Researcher: The target is a VapC family toxin from a Bacteroidota type II toxin-antitoxin system: MNGNKVVLDSNIIIYLTKKQVEGTFLLNYDEVYVSIVAYMEVLGFHFTDPQEQQGTEEFLRQVEIIHTDFLIADFVIGYRKTRKIKLPDAITLATARRLNADLITVNEQDFRGLDPLVRIVVPPLIDR

The starting design is an antibody Fv: VH: EVQLVESGGSVVQPGRALRLSCAASGILLFLQSMYWVRQAPGKGLEWLGVIGAFRGATYYADSVKGRFTISRDNSKNTLYLQMNSLRIEDTAVYYCAKAYKSRGQPYYIMDVWGQGTTVTVSS VL: QSVLTQPRSVSGSPGQSVTISCTGTSSDVGDGNYVSWYQQHPGKAPKFMIYDDSERESGVPDRFSGSKSGNTASLIISGLQAEDEADYYCSSSEDDDVHVFGGGTQLTVL

Folding the sequences together gives this model.
Amino acid sequence: MNGNKVVLDSNIIIYLTKKQVEGTFLLNYDEVYVSIVAYMEVLGFHFTDPQEQQGTEEFLRQVEIIHTDFLIADFVIGYRKTRKIKLPDAITLATARRLNADLITVNEQDFRGLDPLVRIVVPPLIDR
Amino acid sequence: EVQLVESGGSVVQPGRALRLSCAASGILLFLQSMYWVRQAPGKGLEWLGVIGAFRGATYYADSVKGRFTISRDNSKNTLYLQMNSLRIEDTAVYYCAKAYKSRGQPYYIMDVWGQGTTVTVSS
Amino acid sequence: QSVLTQPRSVSGSPGQSVTISCTGTSSDVGDGNYVSWYQQHPGKAPKFMIYDDSERESGVPDRFSGSKSGNTASLIISGLQAEDEADYYCSSSEDDDVHVFGGGTQLTVL
Repeated sequence: MNGNKVVLDSNIIIYLTKKQVEGTFLLNYDEVYVSIVAYMEVLGFHFTDPQEQQGTEEFLRQVEIIHTDFLIADFVIGYRKTRKIKLPDAITLATARRLNADLITVNEQDFRGLDPLVRIVVPPLIDR
Repeated sequence: EVQLVESGGSVVQPGRALRLSCAASGILLFLQSMYWVRQAPGKGLEWLGVIGAFRGATYYADSVKGRFTISRDNSKNTLYLQMNSLRIEDTAVYYCAKAYKSRGQPYYIMDVWGQGTTVTVSS
Repeated sequence: QSVLTQPRSVSGSPGQSVTISCTGTSSDVGDGNYVSWYQQHPGKAPKFMIYDDSERESGVPDRFSGSKSGNTASLIISGLQAEDEADYYCSSSEDDDVHVFGGGTQLTVL
């Protein structure tokens, strides 16, 4: 059932590390996933603070990383035929579809309306 | 460095209740599955139950189901075992343990254990 | 719940090898399932040793090894030393729901 599983996009992970969103939205899910491409984007991000780098690495060890397979690839192909969407974003959305999971993102614009079977969740930003 | 410290073990009479605590440092408990395991004097290890990461679904061994409850206080980073209707056979050392799952593997191990806290149920 | 069967005790002399077996079923030890091993010295908490049937935890000496054949997992301790005298438990799980321990094996170093 939707609401038991979530996929995080790369930016939400960076925002969690930088304390720009509250992590309490994670308490609503039994299973938390990250696509392999979002994993690569996050660890390829240049953190200036070494403690942010370390905290991000620790967080990613705690979640399940999903590799792209042909079922995910089929969804990606469909999305890219429908809309101009960057390949990493399409893979992240397809991963959520493949797992019957929500997608949590800081910015829903790239995903809105592309796959009606994937619920897009945008957590509130922390005031600063 | 991950550390787990159990507390709350004592001597109690049958039928009474007792709550054990497991204070964690070096990890955030809500990111982990956590286990309770006990060991009666001179006996082997007995798995009691688990609280999952995130939402925190719980599962229990049949021997304690309905009497024991696992919970977590995320603000205190502390795991609890509430034991009700205690019996003489519940006398044991109680351990909390941290789950670990290698990336891509379908199962968990208990990679970090606390030192244990002793519960004695006697008249 | 499944039952993992271990010998009650094993013994060996320093420098020899011993094997501790853990026998279950196709649903807990057999193909597609994984066994882990724990060491417990008297008065101490268990210590995680072996995962994925054969992979050693960091800091575990090379003389400890694990294997599996059919529905039996084995912990092999070569070059036996006095500090290896302890209780050893195998464990398996059905995913993340239920875990089971073997009954434990007391290793004596003579």

How does it sit?

Modeller: Every structure and effect here comes from a structural model, so each is a plausible but untested prediction. Numbering runs sequentially along each chain, without an antibody scheme. In CDR-H1, heavy-chain F30 rests on target L27, L31 on target F59, and Q32 hydrogen-bonds to target Q62. In CDR-H2, heavy-chain F54 lies against target L26 and V32. Heavy-chain R55 stretches along target Y29 and D30, forming a salt bridge with D30 and hydrogen bonds to the backbone of G3, N28 and Y29. In CDR-H3, heavy-chain K101 pairs with target E64.

Researcher: What happens with heavy-chain L31I and R55Y?

Modeller: The leucine touches target F59, and the arginine grips the loop around target D30. The predicted effect is strongly negative, with no reliable pose. Tyrosine cannot supply a positive charge opposite that aspartate, which may matter, though isoleucine could also contribute.

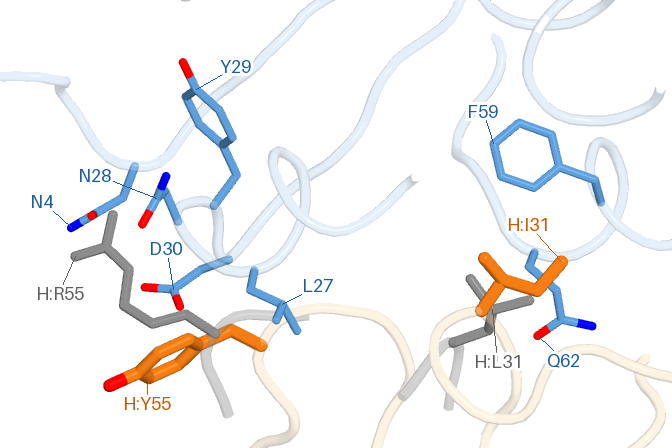
Heavy-chain R55Y and L31I near target Y29, D30 and F59, with old side chains gray, new ones orange and target residues blue. Only one of the repeated predictions is pictured each time, with dashes for its possible hydrogen bonds; the description keeps to bonds found in a majority of the models.

Researcher: And heavy-chain R55K with Y100F?

Modeller: The arginine holds that same loop, while the CDR-H3 tyrosine has no steady contact. This mutant is less likely to bind, by the model, and its placement is uncertain. Lysine keeps the charge, but this template may depend on arginine's wider hydrogen bonding.

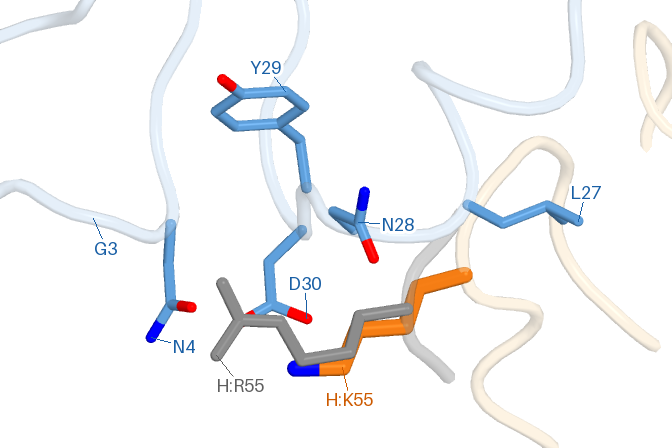
Heavy-chain R55K beside target G3, N28, Y29 and D30.

Researcher: Heavy-chain F54W and R55P change the residues on target L26, V32 and the D30 loop. What follows?

Modeller: They are predicted to destabilize the complex greatly, and no dependable pose emerges. Tryptophan may be too bulky, while proline lacks both the charge and a backbone hydrogen-bond donor.

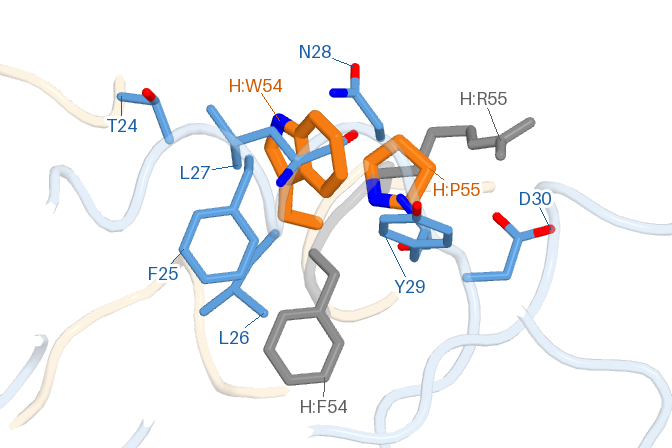
Heavy-chain F54W and R55P overlaid on the template pose, near target L26, Y29 and D30.

Researcher: What about heavy-chain F30D, A53L, F54G and K101L?

Modeller: The phenylalanines cover target L27, L26 and V32, the alanine grazes target Y29 and D30, and the lysine pairs with target E64. The model makes binding far less likely and cannot place the antibody reliably. Losing two rings and a salt bridge is a plausible cause, though the effects cannot be separated.

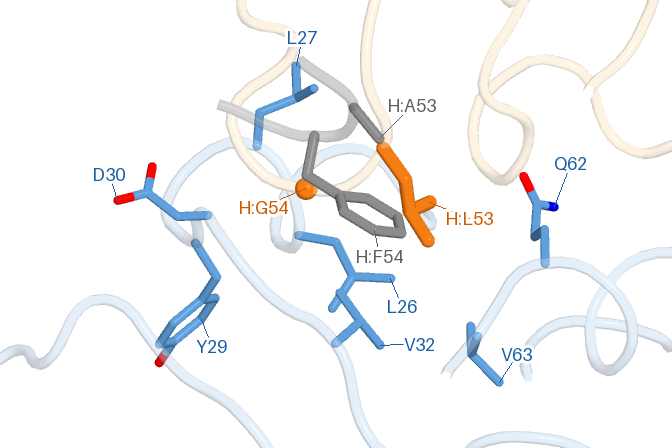
Heavy-chain F54G and A53L near target L26, Y29, D30 and V32.

Researcher: How do heavy-chain K101R and M110I fare?

Modeller: Within CDR-H3, the lysine has only its salt bridge to target E64, and the methionine has no steady partner. The pair is predicted to stabilize the complex greatly, and this mutant becomes the template. Heavy-chain R101 keeps the bridge, lies against target V63 and E64, and bonds backbone to backbone with target R61. Isoleucine makes no steady contact. Arginine's longer reach probably seats the loop better, although isoleucine could help shape it.

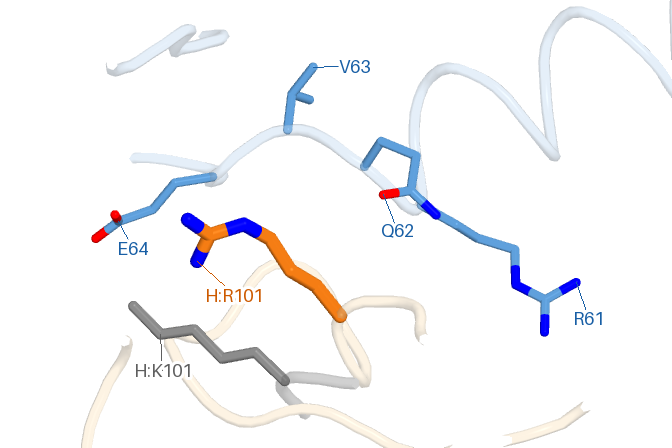
Heavy-chain K101R with target R61, Q62, V63 and E64.

Researcher: On that template, what do heavy-chain F54G and R55K do?

Modeller: The ring now touches target L26, V32, F59 and V63, and the arginine's network includes target N4. The predicted effect is heavily negative, leaving no trustworthy pose. Glycine would leave a hydrophobic patch uncovered, perhaps compounded by lysine's more limited hydrogen bonding.

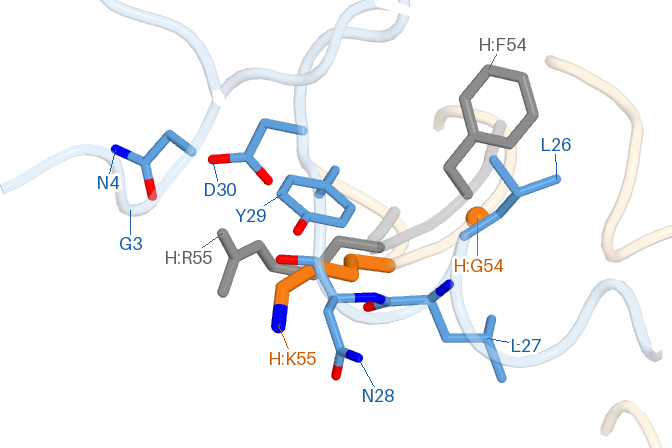
Heavy-chain R55K and F54G overlaid on the template pose, near target N4, L26 and D30.

Researcher: And heavy-chain F30I, Q32E, F54E and Y100R?

Modeller: In order, the old residues meet target G23 and L27, target Q62, the hydrophobic patch, and target R61. Binding becomes much less likely, by the model, with no settled pose. I suspect the charges: glutamate at heavy-chain 54 would face nonpolar side chains, and arginine would face another arginine.

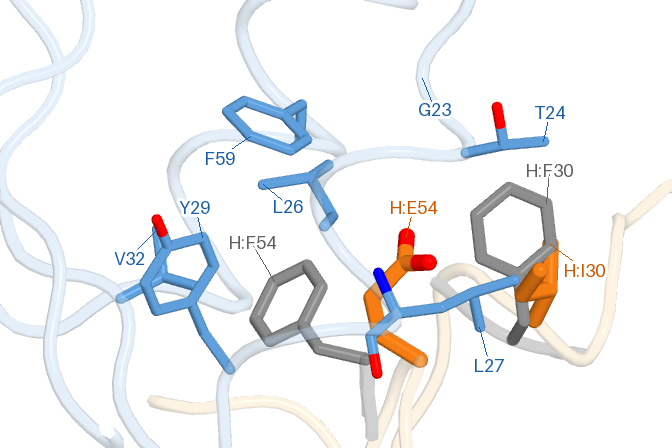
Heavy-chain F54E and F30I overlaid on the template pose, near target G23, L26, L27 and V32.

Researcher: Heavy-chain F54Y and R55Y change the residues touching the hydrophobic patch and the target D30 loop. What is the result?

Modeller: A large destabilization is predicted, and the new contacts cannot be read with confidence. One tyrosine may bring a hydroxyl into nonpolar surroundings, while the other removes a positive charge.

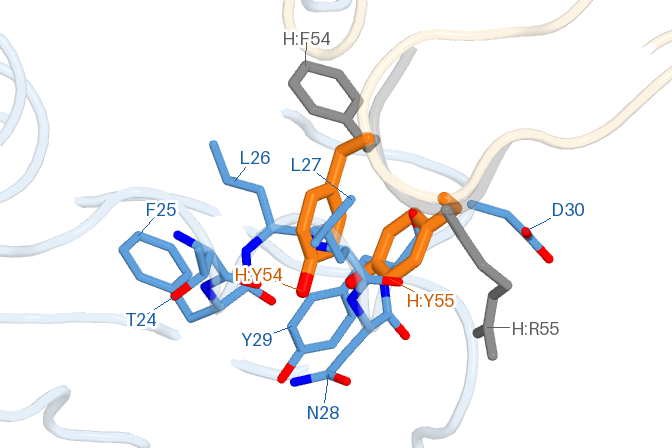
Heavy-chain R55Y and F54Y overlaid on the template pose, near target L26, Y29 and D30.

Researcher: What of heavy-chain L31H, S33Y, R55H and G104F?

Modeller: The leucine brushes target L26, F59 and Q62, and the arginine holds the target loop. The serine and glycine bond through their backbones to target Q62 and I65, respectively. The predicted effect is sharply negative, without a credible pose. Large rings may crowd those close backbone contacts, and mostly neutral histidine would poorly replace arginine.

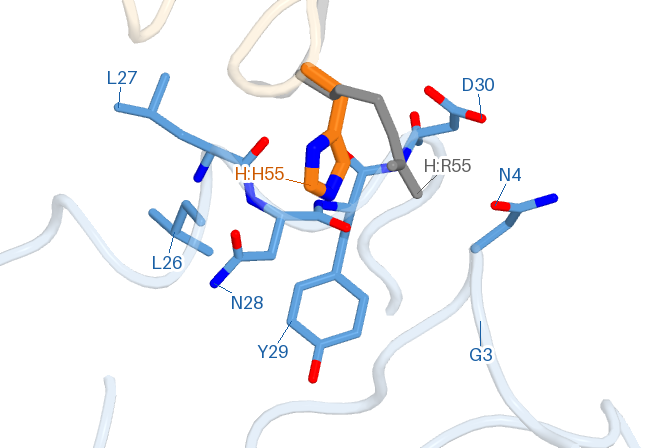
Heavy-chain R55H overlaid on the template pose, near target N4, Y29 and D30.

Researcher: And heavy-chain F54M with D111V?

Modeller: The phenylalanine covers the hydrophobic patch, and the CDR-H3 aspartate forms a salt bridge with target R61. By the model, this mutant is far less likely to bind and has no clear position. Valine cannot make that bridge, and flexible methionine may fill the patch less well than a flat ring.

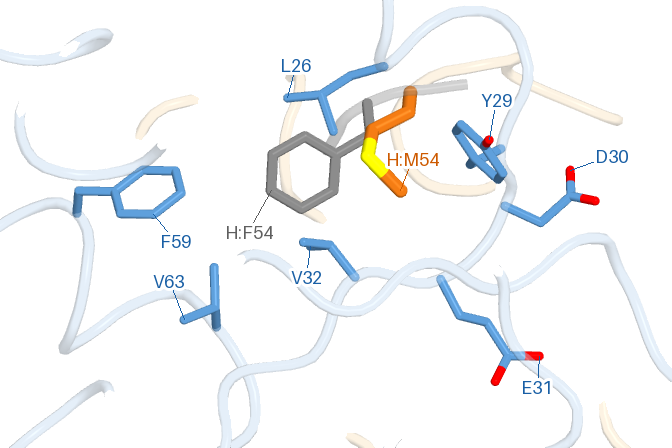
Heavy-chain F54M among target L26, V32, F59 and V63.

Researcher: Heavy-chain F30 touches target G23 and L27, and heavy-chain R101 meets target R61, V63 and E64. What about F30I with R101K?

Modeller: Together they are predicted to destabilize the complex severely. Isoleucine reaches only target L27, and lysine retains only the bridge to target E64. Heavy-chain L31 settles onto target F59, but heavy-chain G104 loses its backbone bond to target I65. This supports the idea that arginine seats CDR-H3, although the lost ring may share the blame.

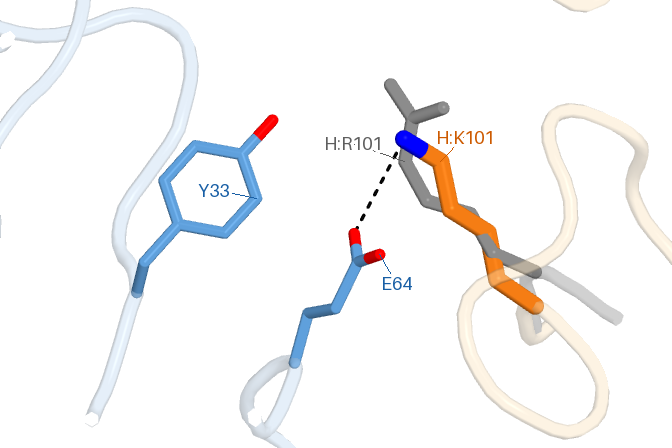
Heavy-chain R101K near target Y33 and E64, with the template overlaid on the mutant's pose.

Researcher: What comes of heavy-chain R55Y with A99V?

Modeller: The arginine holds the target D30 loop, and the CDR-H3 alanine bonds through its backbone to target Q62. The model finds binding much less likely and offers no firm pose. Tyrosine again removes the charge, and branched valine may crowd the backbone contact.

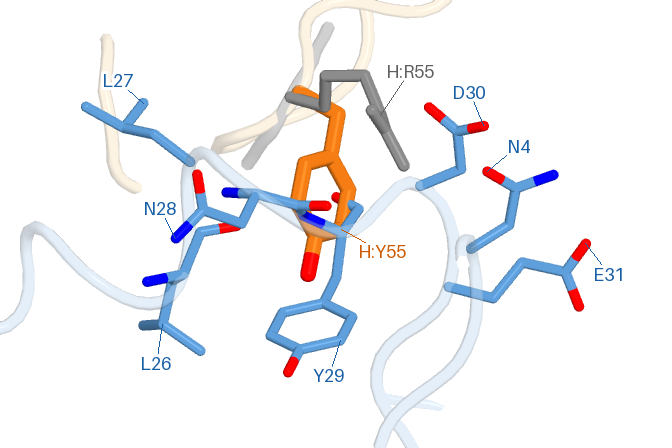
Heavy-chain R55Y overlaid on the template pose, near target N28, Y29 and D30.

Researcher: How about heavy-chain G52R and light-chain E55I?

Modeller: Neither original residue, in CDR-H2 and CDR-L2 respectively, has a steady target contact. The predicted effect is positive, making this the template. The new arginine just reaches target D30 and E31, while the isoleucine finds no lasting partner. Heavy-chain Q32 now also presses against target Q62, and heavy-chain F54 loses target V63. Positive charge near two acidic residues may help, but neither substitution is tested alone.

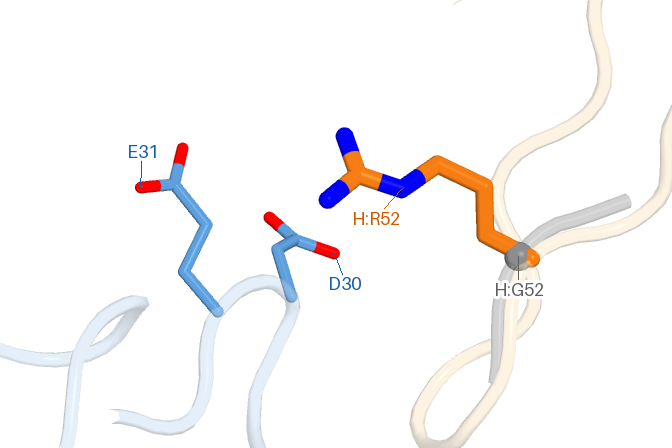
Heavy-chain G52R beside target D30 and E31.

Researcher: And heavy-chain S33T with R55K?

Modeller: The serine's backbone bonds to target Q62, and the arginine has its network around target D30. The predicted effect is about neutral, so the template stays. Threonine adds a side-chain hydrogen bond to target Q62, which heavy-chain F54 now also touches. Lysine lies along target L27 through D30 and keeps the backbone bond to Y29, but loses the salt bridge and other hydrogen bonds. The gains may offset the losses, or heavy-chain R52 may make this arginine less necessary.

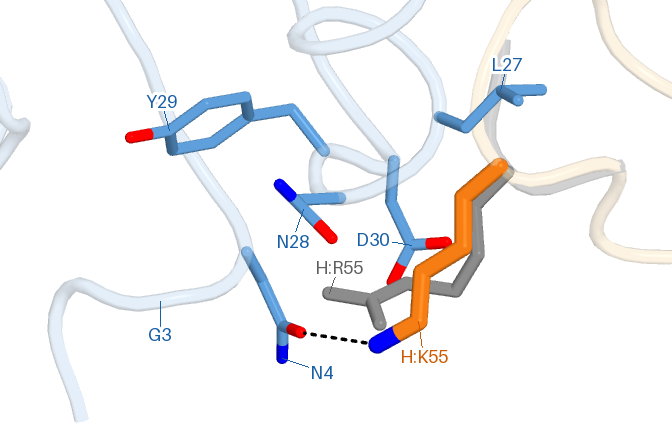
Heavy-chain R55K along target L27, N28, Y29 and D30.

Researcher: What do heavy-chain L28E, R55K, A99G and Q105R do?

Modeller: The leucine and glutamine have no lasting partners, the arginine holds the target loop, and the alanine's backbone meets target Q62. This mutant is more likely to bind, by the model, and becomes the template. Lysine rests on target N28, Y29 and D30, and both it and glycine keep their backbone bonds. Glutamate has no steady contact, and heavy-chain R105 grazes target E64. Heavy-chain R52 gains a salt bridge with target E31, while heavy-chain R101 and Y108 bond to the backbone of target Q62, and heavy-chain S33 loses its bond to that residue. Glycine may let CDR-H3 settle closer, though no single substitution can be credited.

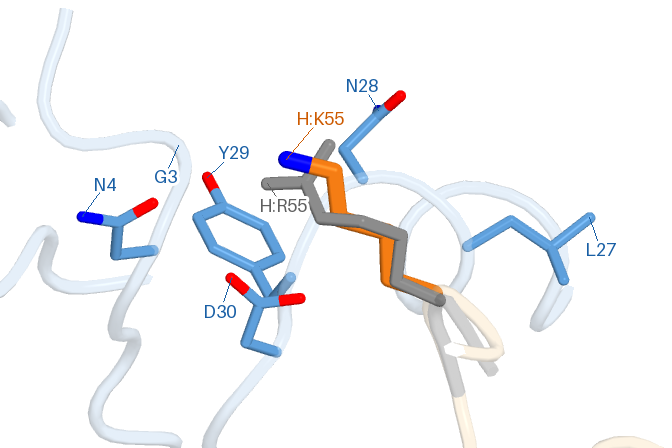
Heavy-chain R55K beside target N28, Y29 and D30.

Researcher: How do heavy-chain Q32L, F54Y, G104R and R105Y fare?

Modeller: In order, the old residues bond to target Q62, cover the hydrophobic patch, pair with the backbone of target I65, and brush target E64. The set is predicted to destabilize the complex. Leucine touches target Q62 without a hydrogen bond. Heavy-chain Y54 trades target F59 for a bond to target Q62's backbone, and neither new CDR-H3 residue has a steady contact. Contacts appear with target E58 and Y39, but heavy-chain R52 loses its bridge and R101 its bond to target Q62. The antibody probably shifts into a poorer fit.

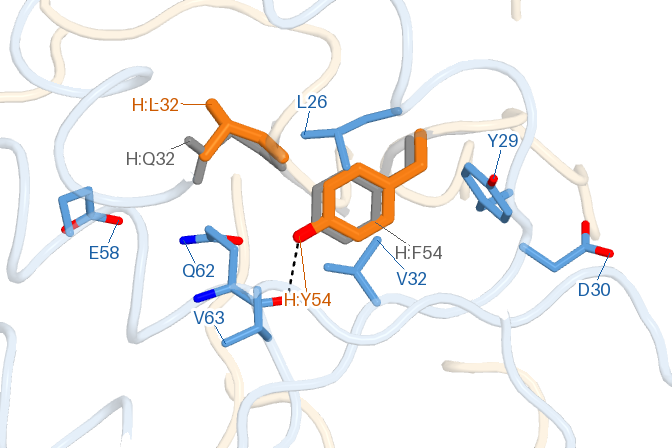
Heavy-chain F54Y and Q32L near target L26, V32 and Q62.

Researcher: And heavy-chain S33T, K55R and Y100F with light-chain D95S?

Modeller: The serine grazes target Q62, the lysine lies on the target loop, the tyrosine rests on target R61, and the CDR-L3 aspartate has no steady partner. Binding is about as likely as before, by the model, and the template is kept. Arginine restores its network, including the bridge to target D30, while the other three positions keep their contacts. Those extra bonds bring no clear gain, suggesting that either positive residue serves in this template.

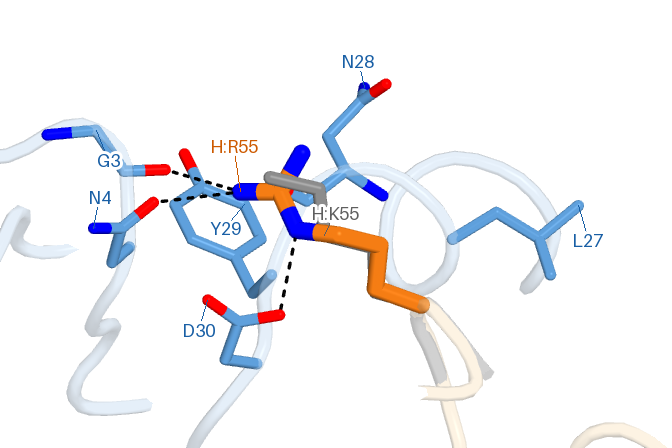
Heavy-chain K55R with target G3, N4, N28, Y29 and D30.

Researcher: Which design is best overall?

Modeller: The one with heavy-chain L28E, G52R, R55K, A99G, K101R, Q105R and M110I, plus light-chain E55I. It has a confident modelled interface and is predicted to be far more likely to bind than the start: VH: EVQLVESGGSVVQPGRALRLSCAASGIELFLQSMYWVRQAPGKGLEWLGVIRAFKGATYYADSVKGRFTISRDNSKNTLYLQMNSLRIEDTAVYYCAKGYRSRGRPYYIIDVWGQGTTVTVSS VL: QSVLTQPRSVSGSPGQSVTISCTGTSSDVGDGNYVSWYQQHPGKAPKFMIYDDSIRESGVPDRFSGSKSGNTASLIISGLQAEDEADYYCSSSEDDDVHVFGGGTQLTVL

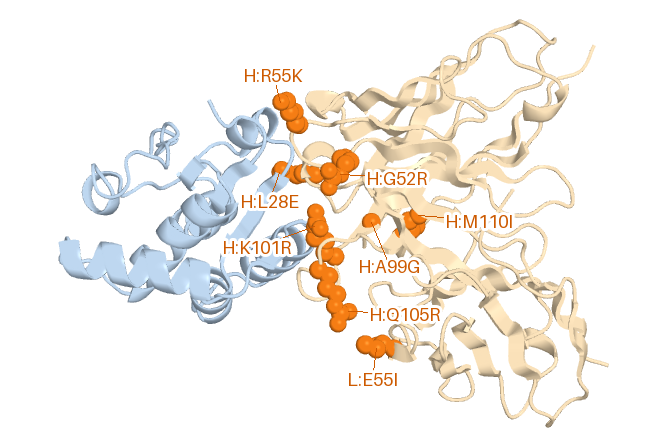
The whole final complex, target pale blue and binder pale orange, with side chains that differ from the start as orange spheres.

Researcher: What does this target want from a binder?

Modeller: The predictions favor an interface carried by the heavy chain, though substitutions always come in groups, so individual roles are inferred. They favor phenylalanine at heavy-chain 54, on target L26, V32 and F59, and at heavy-chain 30, on target G23 and L27. Acidic target D30 and E31 suit arginine at heavy-chain 52 and a positive residue at 55, where lysine holds up only in templates carrying R52. Along target R61 through I65, they favor heavy-chain Q32 for hydrogen bonding, a ring at 100, arginine at 101, and small residues at 99 and 104 that let the backbone approach. They disfavor replacing either phenylalanine, removing the charge at heavy-chain 55, and crowding the backbone contacts of CDR-H3.